# Remodelling an antibody Fv against a PqqD family protein

The target was an HPr-rel-A system PqqD family protein from Sphingomonadales, possibly a single domain of it: MIQKYRAAPKDDLIWHDLDSMTLIFHRPSGITHMLADPVPAIIEVMEDAPLSAAEIASRLTASFDVEAGADSENIVLARMEELLALGLVSRVSG

The starting binder was an antibody Fv: VH: EVQLQESGPSLVKPSQTLSLTCSVTGDSSTNGVWNWIRKFPGNKLEYMGYITMRDYTRYNPSLKSRISITRDTSKNQYYLQLNSVTTEDTATYYCAREEFSVGMAYWGQGTTLTVSS VL: DVLMTQTPLSLPVSLGDQASISCRSSQSVRRSRGYNLLEWYLQKPGQSPKLLIYKNSNRLSGVPDRFSGSGSGTDFTLKISRVEAEDLGVYYCFQTLHPPRTFGAGTKLELK

Co-folded model of the target and the binder:
């Protein structure tokens, strides 16, 4: 089973542009997060469905002109650990 | 409803430091982006900078060596400090709260500063 | 700095006229996610600036539907379909994508 991830429900997040950064207010926690690229894009590509880290990496290179590389999935996994800790993403159980 | 009010001196001498306070009442939210803007004689607006609820600041580079924006959440107050003022700093100063996904929806009434010998 | 050029600087009108105010930016203010970080403000005499339009085309709650924003990238227009006395004042466009955030020089909407 390949691990898939799900973004926090869309209705729980309020997005705000601050210059080139993104602020996300998470209603359940009451916390506002300041996020730099590519982290907001990671959350955005999961809007419609849970995705694996590989699927997220693929969508980032296709949709957001993110530099593709042999370790793009590893970059996503590292950022995923941060997002999991913040409660902005969860693991999908099989 | 959120209300903002600027306070501070109306007259400051050249080379002195301007210190202004933005007091916020109504909704006591500490969340948001808090902005300072000034209007010069002749209706030109200049964006000065902001502070976030995580104390992240960004300043207009034209003011970066002279400007400081700080806050005191216990008093729900936001502060502007502008060092080494000249007559070119004569303006009406505004604080404004930036509402998420929108913009600067809440403004203070403004406070006019004259820099004169 | 991104230069925001407004035209005209003064716009004399009669009540009931349609008014159009142009704002051109020296760089695109379109966010990579497709929308434009362009706002319109009105400052009436003796009052603070008031937000009218954000993200180019969204009216703030309470702003009459006679106000509309259009355009994209570097060219933007604020239209007032039927000018009323309460609409008189100075209109500013404002970009928030490129630090420092910058205002246009303003367009004074005034009676002929």

Binder residues carry the prefix H: or L: for the heavy or light chain, and target residues carry none. Numbering runs sequentially along each chain rather than following an antibody scheme.

The site centred on two target strands and the Asp19–Ser20 loop between them. The heavy chain covered a largely hydrophobic surface formed by Ile14, Leu18, Met21, Leu23 and Phe25, with Thr32 and Met34 from a further strand, and made polar contacts with His16 and Asp19. Light-chain CDR-L1 faced Trp15 and the acidic Asp17 and Glu44.

All structures and binding outcomes here were predicted by computer, not measured. Each mutant was built on and compared with the reference, meaning the best design up to that point.

## H:Tyr50Arg, H:Tyr56Arg, H:Ser101Arg and L:Pro99Val

These changes were predicted to impair binding severely, and the starting design remained the reference. The mutant could not be placed reliably on the target. Previously, H:Tyr50 had lain against Leu18 and hydrogen-bonded to Asp19, H:Tyr56 had covered Met21 and Met34, H:Ser101 had made a backbone hydrogen bond to His16, and L:Pro99 had touched Asp19. Arginines probably suited this partly greasy surface poorly, though no single change could be blamed.

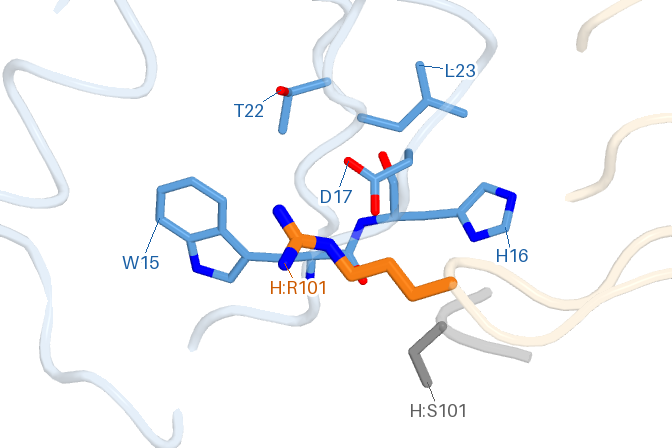
H:Ser101Arg overlaid on the reference pose near Trp15, His16 and Asp17, with the old side chain gray, the new one orange and target residues blue. Here and below, any dashes link polar atoms that lie close in one sampled model; a bond that most other predictions lack is treated as absent in the text.

## H:Met53His, H:Glu99His, L:Tyr35Lys and L:Arg101Asn

Predicted affinity was far lower, and the set was discarded. H:Met53 had rested on Thr32 and L:Tyr35 had hydrogen-bonded to Asp17, while H:Glu99 and L:Arg101 had only grazed the target. With no trustworthy model of the new complex, the cause remained unclear.

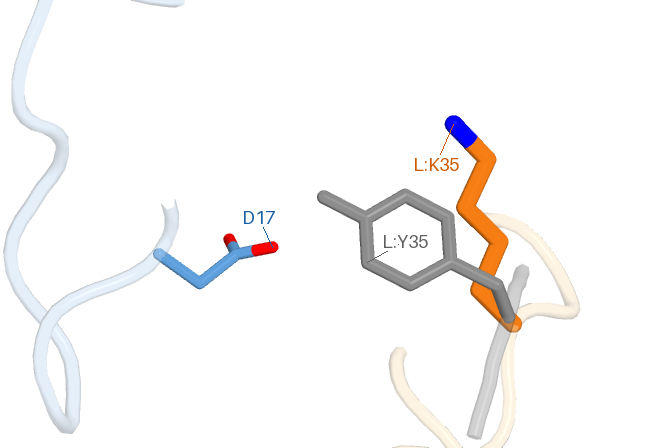
L:Tyr35Lys overlaid on the reference pose beside Asp17.

## H:Arg54Val

This change left predicted binding about the same and was not kept. The arginine had leaned on Met34, whereas valine only brushed Thr32 and Met34, suggesting that the original packing contributed little.

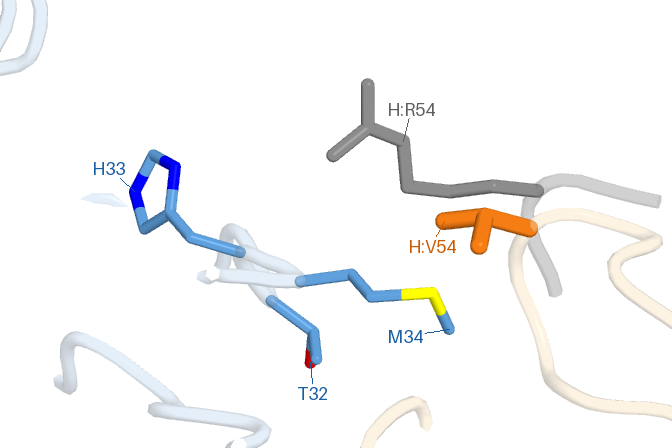
H:Arg54Val with Thr32, His33 and Met34.

## H:Glu98Tyr, H:Phe100Tyr, H:Ser101Gln and L:Thr96Tyr

A large loss of predicted affinity ruled this mutant out. In the reference, H:Glu98 and H:Ser101 hydrogen-bonded to His16, and H:Phe100 nestled among Ile14, His16, Leu23, Phe25 and Thr32; L:Thr96 scarcely reached Asp19. Larger side chains may have crowded the close fit of CDR-H3, but no dependable pose emerged to show it.

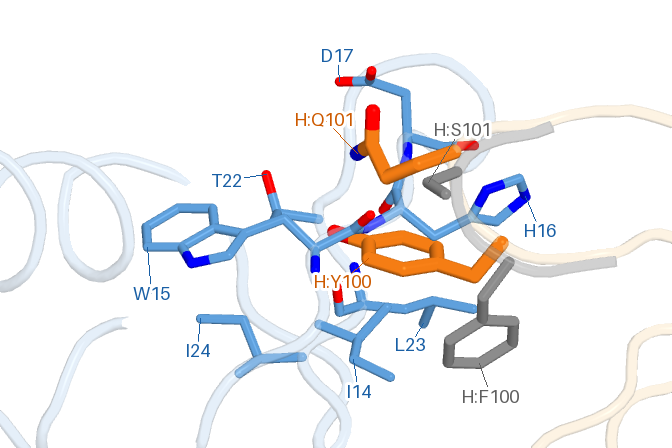
H:Phe100Tyr and H:Ser101Gln overlaid on the reference pose near Ile14, His16 and Leu23.

## H:Tyr56Phe, L:Arg33Val, L:Tyr35Val and L:Leu97Asn

Predicted affinity hardly moved, so the reference stood. H:Phe56 still covered Met21 and Met34, suggesting that the ring mattered more than the hydroxyl. The valines gave up contacts with Trp15, Glu44 and Asp17, L:Leu37 also left Asp17, and position L:97 remained unengaged. New hydrogen bonds, from H:Thr30 to the Gly30 backbone and L:Arg31 to the Asp19 backbone, may have compensated.

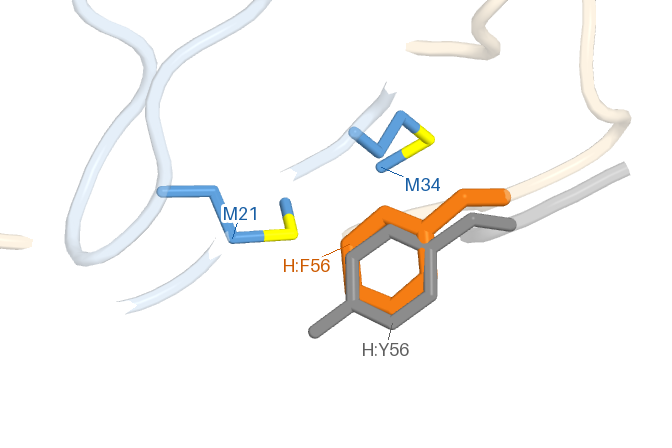
H:Tyr56Phe with Met21 and Met34.

## L:Tyr35Leu

Leucine was essentially neutral for predicted binding and was not adopted. It lost the tyrosine's hydrogen bond and packing with Asp17 and made no lasting contact of its own, so the tyrosine appeared dispensable.

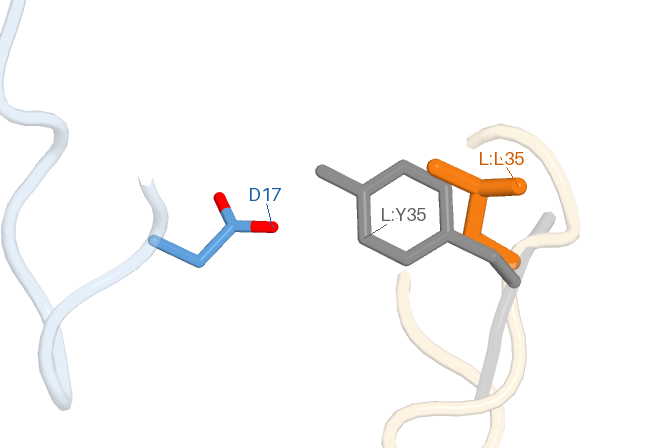
L:Tyr35Leu beside Asp17.

## H:Thr52Val

This change was predicted to improve binding, and the mutant became the reference. Threonine had touched Met34; valine lay against Leu18 instead, while H:Met53 took up Met34. Replacing a hydroxyl with a methyl plausibly suited these hydrophobic neighbours. The gain came despite lost packing between H:Arg54 and Met34, H:Phe100 and Ile14, and L:Leu37 and Asp17.

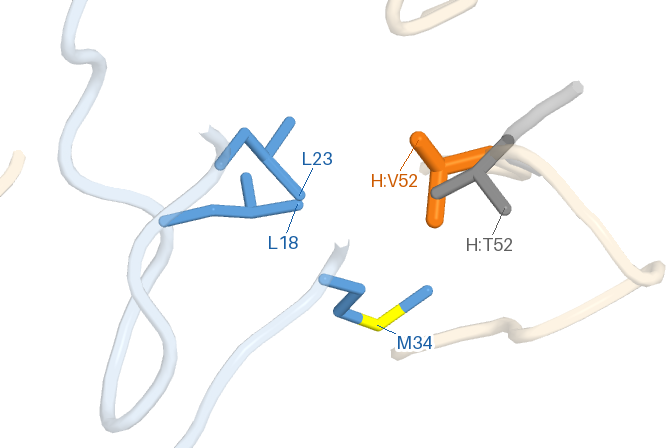
H:Thr52Val with Leu18, Leu23 and Met34.

## L:Arg31Lys

Predicted affinity was much the same, and the reference kept its arginine. Lysine preserved the salt bridge to Asp17 without the accompanying packing, so either positive side chain seemed adequate.

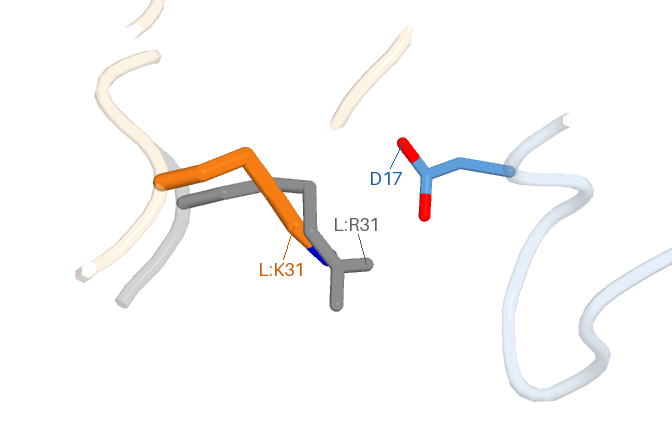
L:Arg31Lys beside Asp17.

## H:Asn31Tyr, H:Phe100Glu, H:Val102Thr and L:Pro99Met

Together these were predicted to impair binding greatly, and none was retained. The Fv shifted on the target. H:Glu100 kept His16 but lost the phenylalanine's contacts with Leu23, Phe25 and Thr32, and packing on Asp19 by position L:99, H:Tyr50 and H:Arg58 loosened or vanished. H:Thr102 lost a marginal touch on His16.

H:Tyr31 did reach Ile14, Phe25 and His16, and L:Arg31 found Met21, Thr22 and Asp37, but these gains did not compensate. A carboxylate facing the hydrophobic patch was a likely liability, although it was not tested alone.

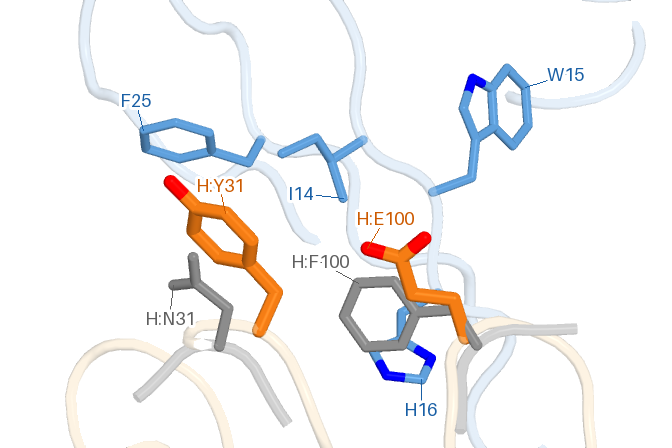
H:Phe100Glu and H:Asn31Tyr near Ile14, His16 and Phe25, with the old binder overlaid on the new pose.

## H:Glu98His

Predicted affinity fell sharply, and the change was rejected. The glutamate had packed against His16 and hydrogen-bonded to it, whereas the mutant had no convincing bound arrangement. As a lone substitution, this pointed to the glutamate as an anchor whose carboxylate an imidazole could not replace.

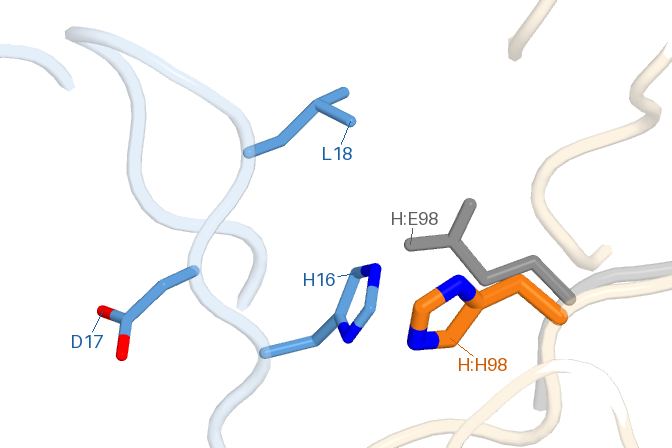
H:Glu98His with His16, Asp17 and Leu18.

## L:Tyr35Pro

Proline made little difference to predicted binding and was not carried forward. The hydrogen bond to Asp17 disappeared, as did packing between L:Arg33 and Glu44. As with leucine, removing the tyrosine seemed to cost little.

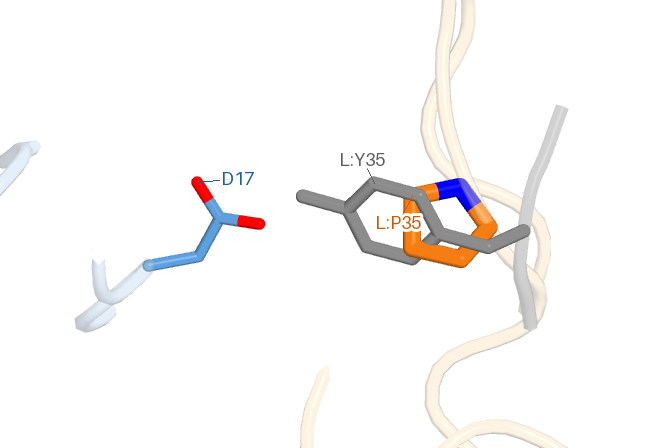
L:Tyr35Pro beside Asp17.

## H:Arg58Asn

This mutant roughly matched the reference in predicted affinity and did not replace it. A hydrogen bond to Asp19 took over from the arginine's salt bridge and packing, suggesting that a neutral polar partner sufficed there.

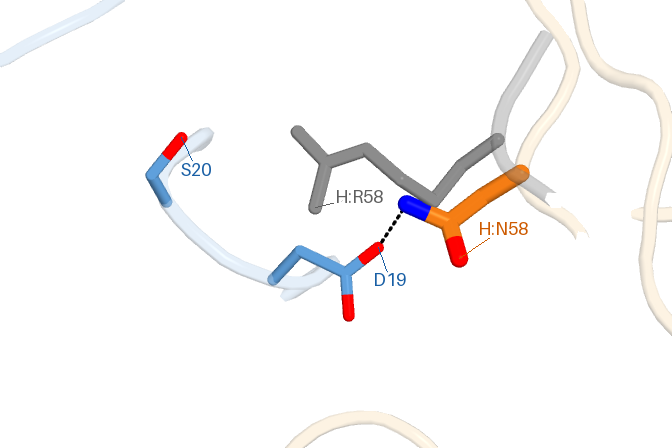
H:Arg58Asn with Asp19 and Ser20.

## H:Thr30Gly, H:Asn31Phe, L:Arg31Lys and L:Tyr35Arg

Predicted affinity was higher, and all four changes entered the reference. H:Phe31 settled against Phe25, where the asparagine had been only skimming Thr32. L:Lys31 kept the Asp17 salt bridge, touched Ser20 and hydrogen-bonded to the backbones of Asp19 and Met21. L:Arg35 turned a hydrogen bond with Asp17 into a salt bridge, while position H:30 stayed out of steady contact.

Elsewhere, H:Met53 gained Leu23, H:Arg54 bonded to the Thr32 backbone and H:Phe100 recovered Ile14, although H:Val52 left Leu18 and H:Arg58 no longer packed against Asp19. Aromatic packing and charge pairing were both plausible contributors. The lysine had been neutral alone, so the gain presumably needed at least one of the other changes.

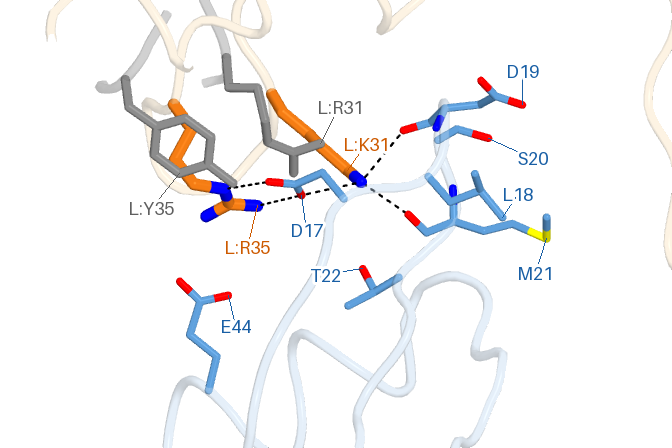
L:Arg31Lys and L:Tyr35Arg with Asp17, Asp19, Ser20, Met21 and Glu44.

## H:Met53Val

No appreciable change in binding was predicted, and methionine stayed. It had spanned Leu23, Thr32 and Met34, whereas valine reached only Thr32. The extra reach apparently added little.

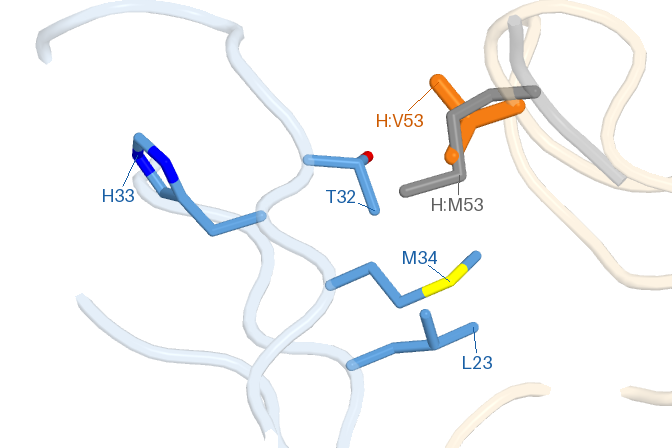
H:Met53Val with Leu23, Thr32 and Met34.

## H:Phe31Glu, H:Arg58His, L:Arg33His and L:Leu97Arg

This combination lowered predicted affinity and was dropped. H:Glu31 made only glancing contact with Phe25, and H:His58 lost the Asp19 salt bridge. L:His33 offered a hydrogen bond to Glu44 in place of salt bridges to Glu44 and Glu47, and L:Arg97 lost the leucine's faint contact with Asp19 and Ser20.

The recently gained heavy-chain contacts with Leu23, the Thr32 backbone and Ile14 also went, though H:Val52 regained Leu18. Poorer hydrophobic coverage may have contributed, but the individual effects could not be separated.

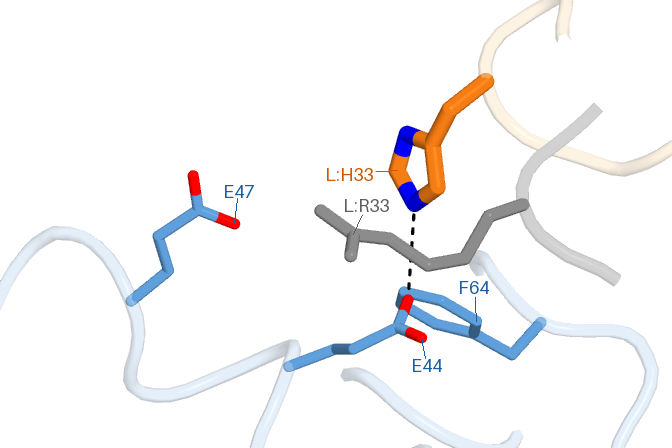
L:Arg33His with Glu44, Glu47 and Phe64.

## L:Leu97Ile

Isoleucine was predicted to impair binding, so leucine was retained. Both merely skirted the Asp19 loop, and the local contacts did not explain the result. Elsewhere, H:Met53 left Leu23, and H:Arg54 and L:Lys31 lost hydrogen bonds to the Thr32 and Asp19 backbones respectively, while H:Ser101 gained a main-chain bond with Trp15. An indirect effect on how the loops sat was possible.

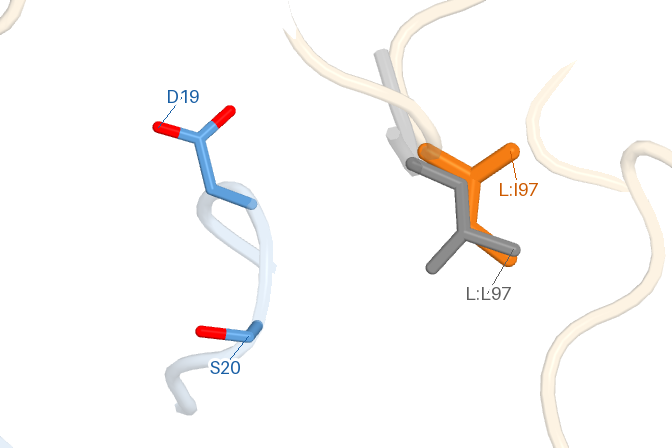
L:Leu97Ile with Asp19 and Ser20.

## L:Arg33Asn

Asparagine raised predicted affinity, making this mutant the reference. The arginine had reached out to form salt bridges with Glu44 and Glu47. The shorter amide instead hydrogen-bonded to Asp17, and neighbouring L:Ser32 gained a hydrogen bond to Asp37, while H:Met53 lost Leu23. CDR-L1 may have fitted better with these short polar contacts than with the long-reaching salt bridges.

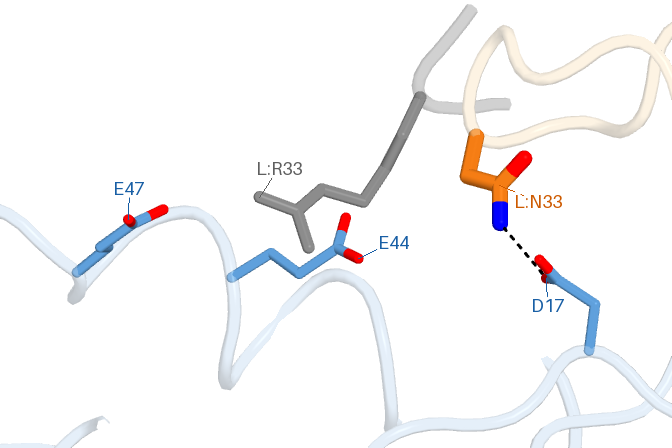
L:Arg33Asn with Asp17, Glu44 and Glu47.

## H:Met53Val in the L:Asn33 background

Predicted binding was again about level, and the reference was unchanged. Valine held on to Thr32 and gave up Met34, supporting the view that this position did not need a long side chain.

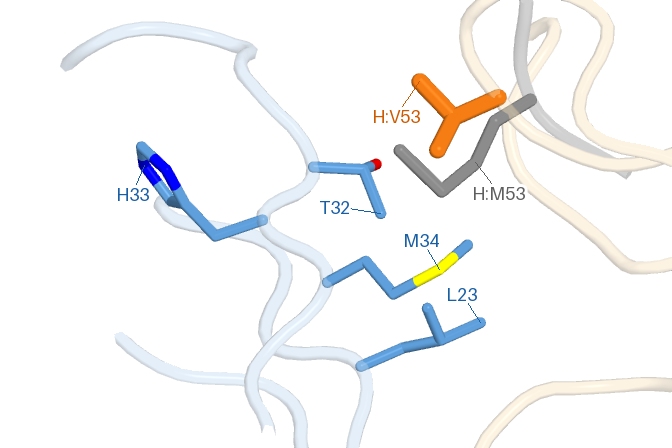
H:Met53Val with Leu23, Thr32, His33 and Met34.

## The resulting design

The best design carried H:Thr30Gly, H:Asn31Phe, H:Thr52Val, L:Arg31Lys, L:Arg33Asn and L:Tyr35Arg. Its predicted affinity was far higher than that of the starting Fv, and its interface was modelled with confidence.

Its sequence was: VH: EVQLQESGPSLVKPSQTLSLTCSVTGDSSGFGVWNWIRKFPGNKLEYMGYIVMRDYTRYNPSLKSRISITRDTSKNQYYLQLNSVTTEDTATYYCAREEFSVGMAYWGQGTTLTVSS VL: DVLMTQTPLSLPVSLGDQASISCRSSQSVRKSNGRNLLEWYLQKPGQSPKLLIYKNSNRLSGVPDRFSGSGSGTDFTLKISRVEAEDLGVYYCFQTLHPPRTFGAGTKLELK

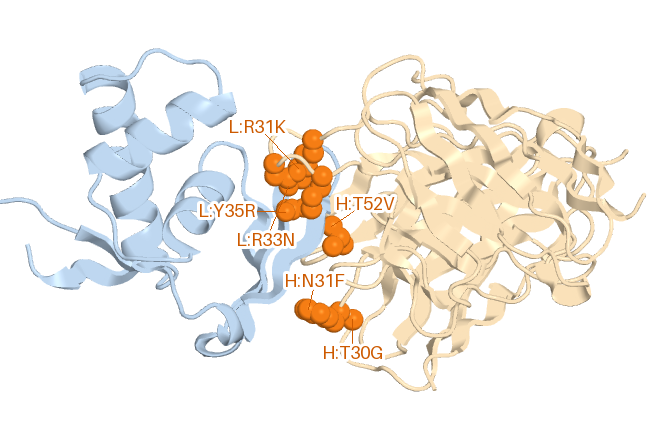
The whole final complex, with the target pale blue, the binder pale orange and side chains that differ from the start as orange spheres.

## What the predictions favored

At the centre, the predictions favored an intact CDR-H3: glutamate at H:98 for His16, phenylalanine at H:100 against Ile14, Leu23 and Thr32, and a small serine at H:101 bonding to Trp15 and His16. Of these, only H:98 was tested alone.

Over the hydrophobic surface, they favored aromatic or nonpolar side chains, with H:Phe31 on Phe25, H:Val33 and H:Tyr50 on Leu18, and a ring at H:56 over Met21 and Met34. Valine was preferred to threonine at H:52, although its direct contact did not persist. Positions H:53 and H:54 tolerated valine.

Along the acidic side, they favored positive charges and hydrogen-bond donors. L:Lys31, L:Asn33 and L:Arg35 converged on Asp17, with L:Arg35 also bridging to Glu44 and L:Ser32 bonding to Asp37. H:Tyr50, H:Arg58 and L:Arg101 met Asp19. More charge was not automatically better, since asparagine matched arginine at H:58 and surpassed it at L:33.

The predictions argued against histidine at H:98 and isoleucine at L:97. More tentatively, because the evidence came from combined changes, they also disfavored enlarging the CDR-H3 side chains around His16 or replacing the aromatics on the hydrophobic surface with charged residues.